The target is a RidA family protein, with this sequence: MGKQIISTSGAPAAIGPYSQAVRVGQFLFASGQLGLDPVTGELPEGIEAQTRQALANMQAVLAAVGATPKDVVKTTIFLANMADFAIVNRIYAEIFGEEPPARSTVQVAALPKNGLVEIEMIVWLGD

The starting minibinder had this sequence: MTLEEFLSKLKGKYLLFYLYKGKDGSKRYFVIFFPDDSNDYNSVIFIYVKTDENDNILSIIVK

A model of the two together, with the target as the first chain:
């Protein structure tokens, strides 16, 4: 069982030794998404903007493999500040409110590029 | 042309996401477009739209 590298122009390009996502069998393991705007290459100002952009980047990866948010089985939310949980959770629910995946949320010491939020997902692609 | 007018011209299903307001006051949207003449996800088109505060389109970038 080999791994398949997944790449899409709809999400920020990988800028290091990682892939946007990797498929192994019926599972897709996606890299965490910062709120990077794939057009400008920069983080928008504020937690709400960064959360919406991170979720949009995740949506691009899902679309690239023919998946939808309902196919996501696990997410992990990394926050620079746990005080942002309520705002992030509200926006997250717009995408994952129906049949939500399992979830962990943690505060970290730092995120790349001084990001405020990063979200990763594991997707089930089975029939 | 407005965002609404642009979206009405798309021949297929789409998903529309509001993203954020830039420092210059412009609004940013993301569109995932599935053309009618496509029969799989390999034909998905990603569109980034920048508008003024009244949703008049300032730029479109197709990825």
């Amino acid at each position: 069982m080999g791994k398949q590298i997944i790449s899409t122009s709809g999400a920020p390009a990988a800028i290091g030794p990682y892939s946007q996502a990797v498929r192994v069998g019926q599972f897709l393991f996606a890299s965490g998404q910062l709120g990077l705007d794939p057009v400008t290459g920069e983080l928008p100002e504020g937690i709400e903007a960064q959360t919406r952009q991170a979720l949009a980047n995740m949506q691009a990866v899902l679309a690239a493999v023919g998946a939808t948010p309902k196919d996501v089985v696990k997410t992990t939310i990394f926050l620079a500040n746990m005080a942002d949980f309520a705002i992030v959770n509200r926006i997250y629910a717009e995408i994952f409110g129906e049949e939500p995946p399992a979830r962990s949320t943690v505060q970290v010491a730092a995120l790349p590029k001084n990001g405020l939020v990063e979200i990763e997902m594991i997707v089930w692609l089975g029939d | 042309m407005t965002l609404e007018e642009f979206l009405s011209k798309l021949k297929g299903k789409y998903l529309l996401f509001y993203l954020y307001k830039g420092k210059d006051g412009s609004k940013r949207y993301f569109v995932i477009f599935f053309p009618d003449d496509s029969n799989d996800y390999n034909s998905v088109i990603f569109i980034y739209v920048k508008t003024d505060e009244n949703d008049n389109i300032l730029s479109i970038i197709v990825k």

All structures and outcomes below are computational predictions, untested by experiment.

## Design 1

The binder received R28Y and Y48R. R28 had grazed the target's D37 and T40, while Y48 hydrogen-bonded to the target's G10 backbone and packed against P38 and V39. The calculation strongly disfavored the pair and gave no reliable pose. Losing the ring and hydroxyl of Y48 was a plausible cause.

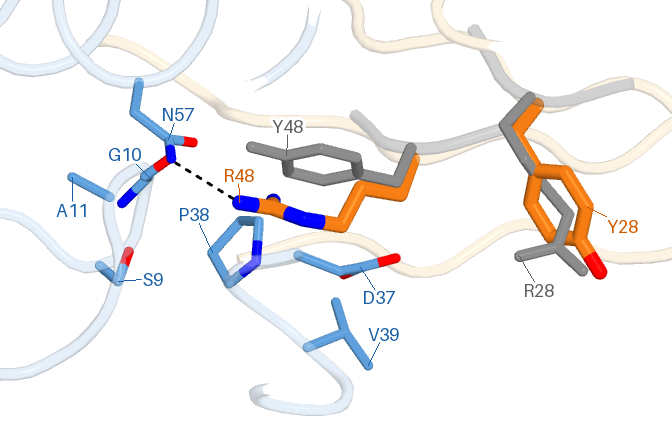
Y48R and R28Y near the target's G10, D37, P38 and V39, with old side chains gray, new ones orange and target residues blue. These views use one predicted model apiece and draw its polar contacts as dashes; a bond that most other predictions lack is treated as absent in the text.

## Design 2

F17M replaced a strand 1 ring lying against the target's Q59 and I95, and I60L changed a residue without steady target contact. The modelled interaction got stronger, and this became the parent sequence. M17 packed on the target's A56 and Q59, and binder F34 gained contact with A63. Flexible methionine may have fitted the helical surface better, although I60L could have contributed.

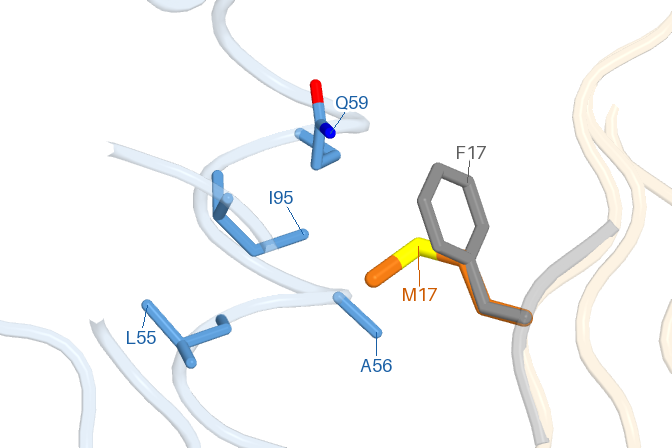
F17M beside the target's A56, Q59 and I95.

## Design 3

This design combined L15F, Y18K and F46S. On the target, L15 had brushed Q59, Y18 had packed on R52, and F46 had covered G10, A60 and A63. The combination was predicted to be strongly deleterious. F15 had no steady contact, and K18 and S46 only skimmed their partners. Serine probably left the hydrophobic patch poorly covered.

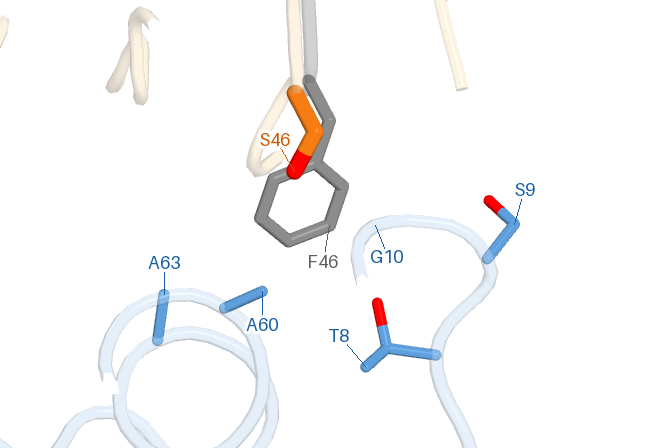
F46S near the target's G10, A60 and A63.

## Design 4

L15M and Y18M changed the residues facing the target's Q59 and R52, while I61F changed one resting on its V39. The modelled interaction became much weaker. F61 still touched V39, but M18 scarcely reached R52, and binder K63 lost a backbone hydrogen bond to the target's S9. The bulkier ring may have disturbed strand 4.

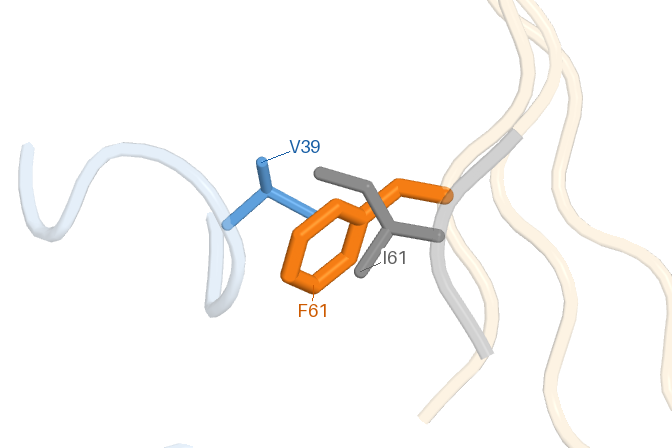
I61F beside the target's V39.

## Design 5

The replacements were L15M, M17F and N56R. L15 had grazed the target's Q59, M17 had packed on A56 and Q59, and N56 had no steady contact. The calculation disfavored this set. F17 again reached I95 rather than A56, while the other contacts were unchanged, suggesting that methionine suited position 17 better.

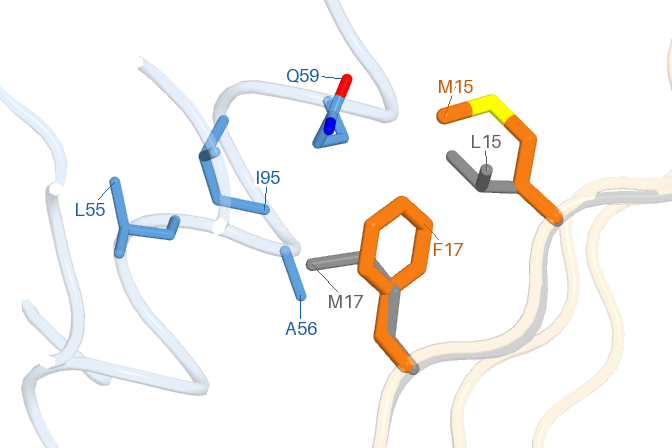
M17F and L15M near the target's A56, Q59 and I95.

## Design 6

L19K, I32A, F46L and K63L came together. On the target, L19 had touched Q53, I32 had touched Q59 and A63, F46 had covered G10, A60 and A63, and K63 had contacted S9. The predicted effect was severely deleterious, with no dependable pose. With so much of the binding face altered, no single replacement could be blamed.

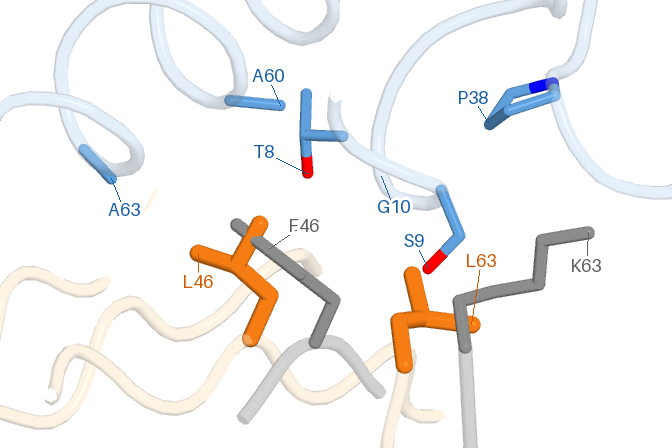
F46L and K63L near the target's S9, G10, A60 and A63.

## Design 7

L15Y, Y18V and L19F changed strand 1 residues facing the target's Q59, R52 and Q53, respectively, and Y48I replaced the tyrosine bonded to its G10. This design was heavily disfavored by the calculation and could not be placed confidently. Isoleucine cannot supply tyrosine's side-chain hydrogen bond, which may have been part of the cost.

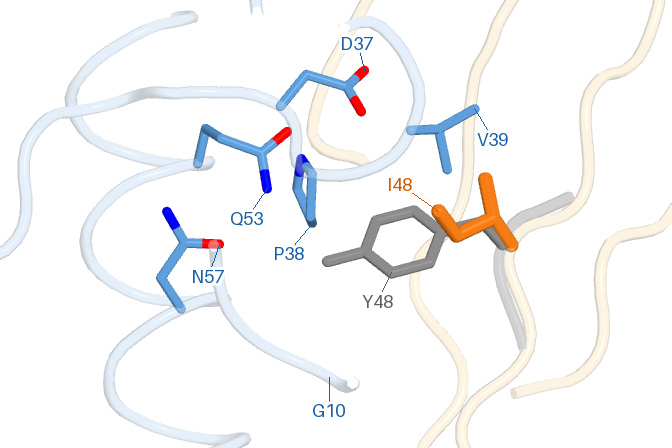
Y48I overlaid on the parent's pose, near the target's G10, P38 and V39.

## Design 8

Y18R replaced the ring against the target's R52, and F30Y added a hydroxyl to the ring on its A56 and A60. The modelled interaction weakened sharply. R18 brought a positive charge close to R52, probably causing repulsion. Y30 hydrogen-bonded to the target's G10 backbone, but binder Y48 lost its bond there, and binder Y20 lost its bond to D37. The new hydroxyl may have competed with an established contact.

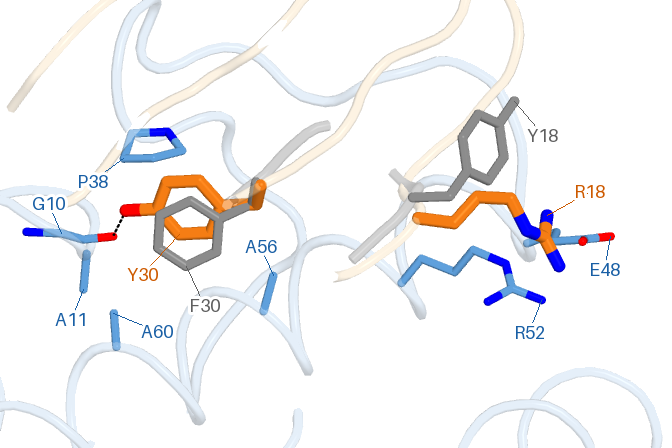
F30Y and Y18R near the target's G10, R52, A56 and A60.

## Design 9

F46W and Y48D changed the strand 3 rings that met the target's G10, A60 and A63, and its G10, P38 and V39. The pair was predicted to be highly deleterious, and no trustworthy pose emerged. Tryptophan may have been too large, while aspartate would put a charge against nonpolar side chains.

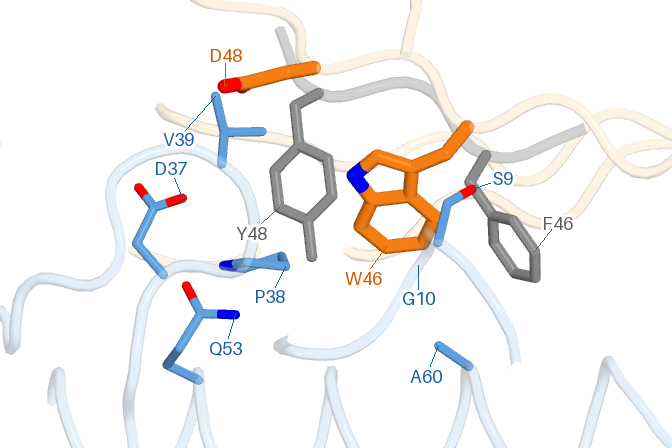
F46W and Y48D near the target's G10, P38, V39 and A60.

## Design 10

L15M, F46L and I61T were combined. On the target, L15 had brushed Q59, F46 had covered G10, A60 and A63, and I61 had rested on V39. The calculation favored this design, making it the parent sequence. M15 had no steady contact, L46 kept A60, and T61 kept V39. Binder R28 gained a salt bridge with D37, K63 reached G10, and M17 traded Q59 for I95, while I32 and F34 left A63. The smaller side chains may have let the sheet settle differently.

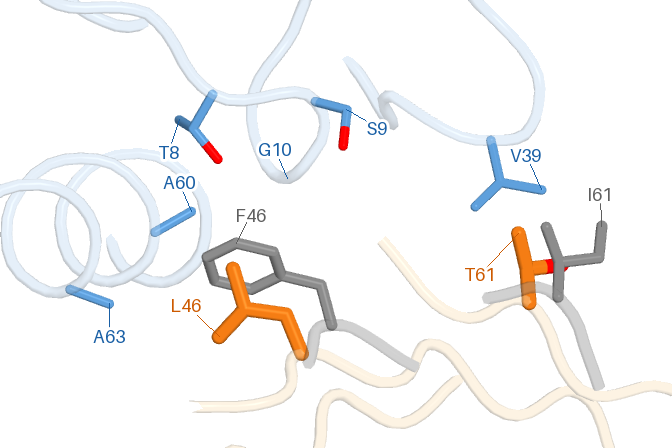
F46L and I61T near the target's G10, V39, A60 and A63.

## Design 11

K23R changed a loop residue touching the target's E45, and F30Y changed the ring on its A56. The calculation strongly disfavored the result, yielding no reliable pose. Since arginine preserved the charge and F30Y had also appeared in design 8, suspicion fell on the added hydroxyl.

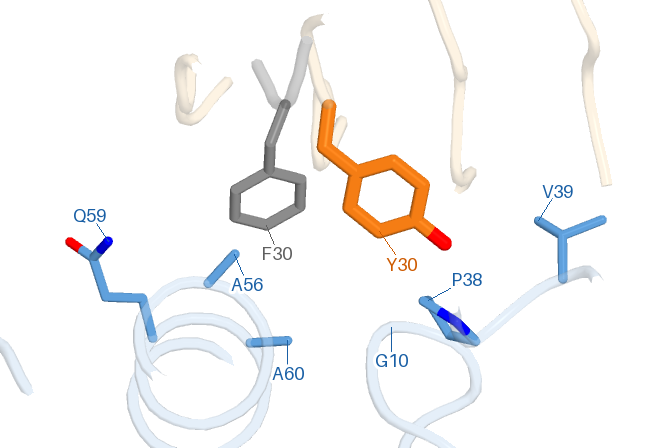
F30Y near the target's G10, A56 and A60.

## Design 12

K23Y and K63R replaced lysines that packed on the target's E45 and on its S9 and G10, respectively. The modelled interaction got weaker. Yet Y23 hydrogen-bonded to E45, and R63 to the backbones of the target's S9 and P38. These contacts did not explain the decline, although losing a positive charge beside E45 may have mattered.

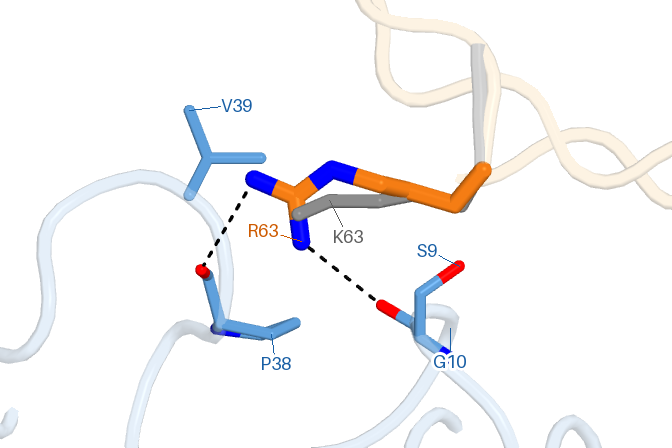
K63R near the target's S9, G10 and P38.

## Design 13

F34Y on strand 2 accompanied the loop replacements S43K, N54D and N56R, all at positions without steady target contact. The set was predicted to be beneficial and became the parent sequence. The new residues also lacked steady contacts, though binder M17 gained packing on the target's R52. Any benefit was probably indirect.

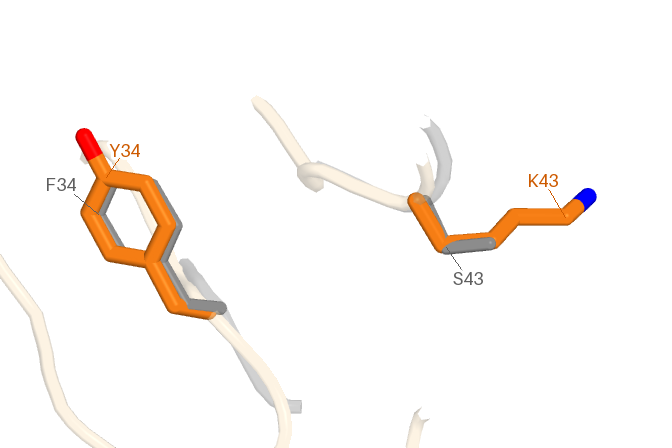
F34Y and S43K, with no target residue close enough to be drawn.

## Design 14

The replacements were L19N, F30M and Y48K. On the target, L19 had packed on R52 and Q53, F30 on A56, and Y48 had bonded to G10 beside P38 and V39. The modelled interaction was far weaker, with no confident placement. Removing both rings and a leucine probably stripped away too much hydrophobic packing.

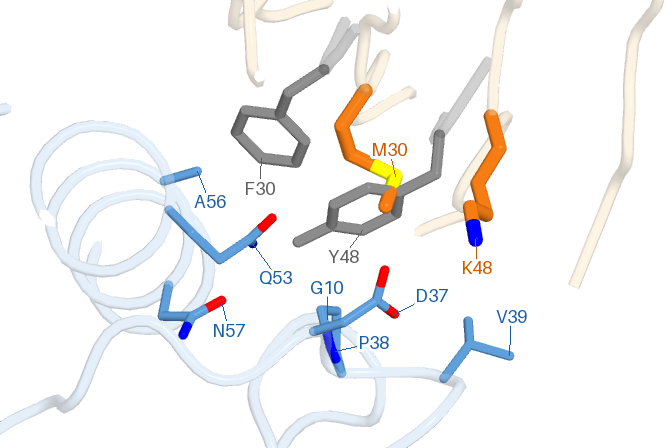
Y48K and F30M near the target's G10, P38, V39 and A56.

## Design 15

Y18K, L19D and F30W changed residues that, respectively, grazed the target's R52, packed on its R52 and Q53, and rested on its A56. The calculation strongly disfavored them and found no dependable pose. Aspartate may have been a poor substitute for leucine's packing, and tryptophan may have crowded A56.

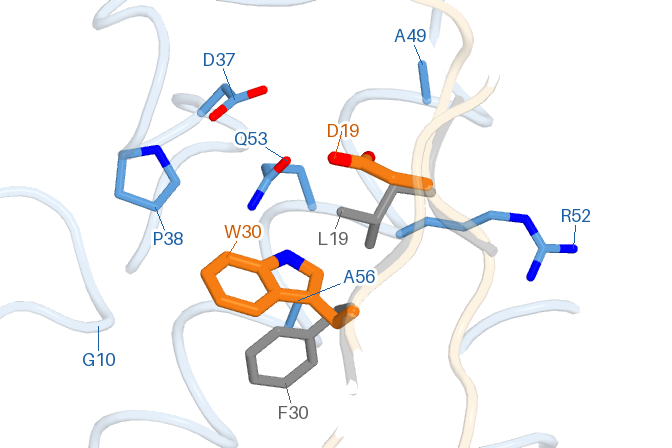
F30W and L19D overlaid on the parent's pose, near the target's R52, Q53 and A56.

## Design 16

Y20E, L46Q, Y48T and T61Y were combined. Y20 had hydrogen-bonded to the target's D37 and packed on P44 and A49; the others had met A60, the G10/P38/V39 patch and V39, respectively. The predicted effect was strongly deleterious, leaving no reliable pose. Glutamate beside D37 would be expected to repel, and both tyrosine hydrogen bonds were probably lost.

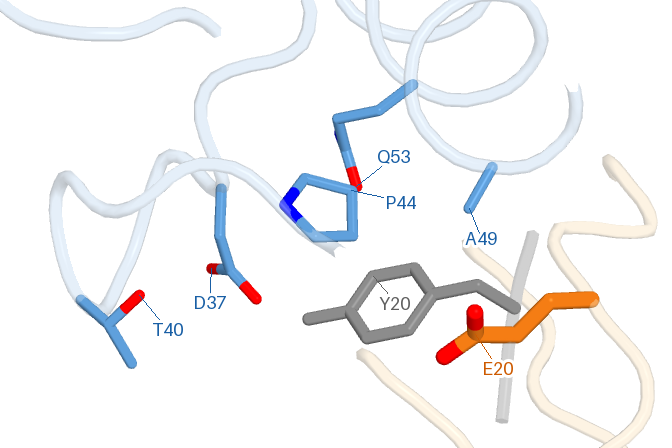
Y20E near the target's D37, P44 and A49.

## What the predictions favor

Design 13, which carried forward the replacements of designs 2 and 10, was the best overall, with a confidently modelled interface and a predicted interaction far stronger than at the start.

Its sequence was: MTLEEFLSKLKGKYMLMYLYKGKDGSKRYFVIFYPDDSNDYNKVILIYVKTDEDDRILSLTVK

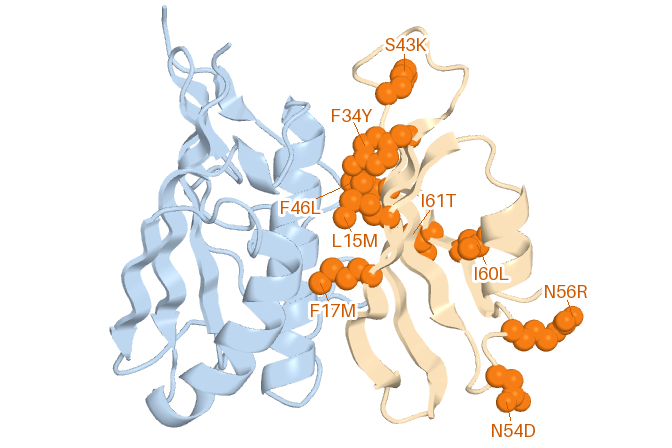
The final complex, with the target pale blue, the binder pale orange and side chains differing from the start as orange spheres.

The predictions favor a largely hydrophobic sheet with tyrosines at binder positions 20 and 48, hydrogen-bonding to the target's D37 and G10 backbone while packing on neighboring residues. Against the target's helices, they favor flexible M17 on R52, A56 and I95, L19 on R52 and Q53, F30 on A56, I32 on Q59, and a moderately sized hydrophobe, L46, on A60. Around the target's loops, they favor compact T61 on V39, K63 on S9 and G10, and positive K23 and R28 paired with E45 and D37.

The calculations argue against replacing Y48, L19 or F30, placing positive charge at binder position 18 beside the target's R52, or using a large ring at 61 or a polar side chain at 46. Extra hydrogen bonds did not guarantee a better prediction. Because every design combined replacements, these preferences remain inferences about individual positions.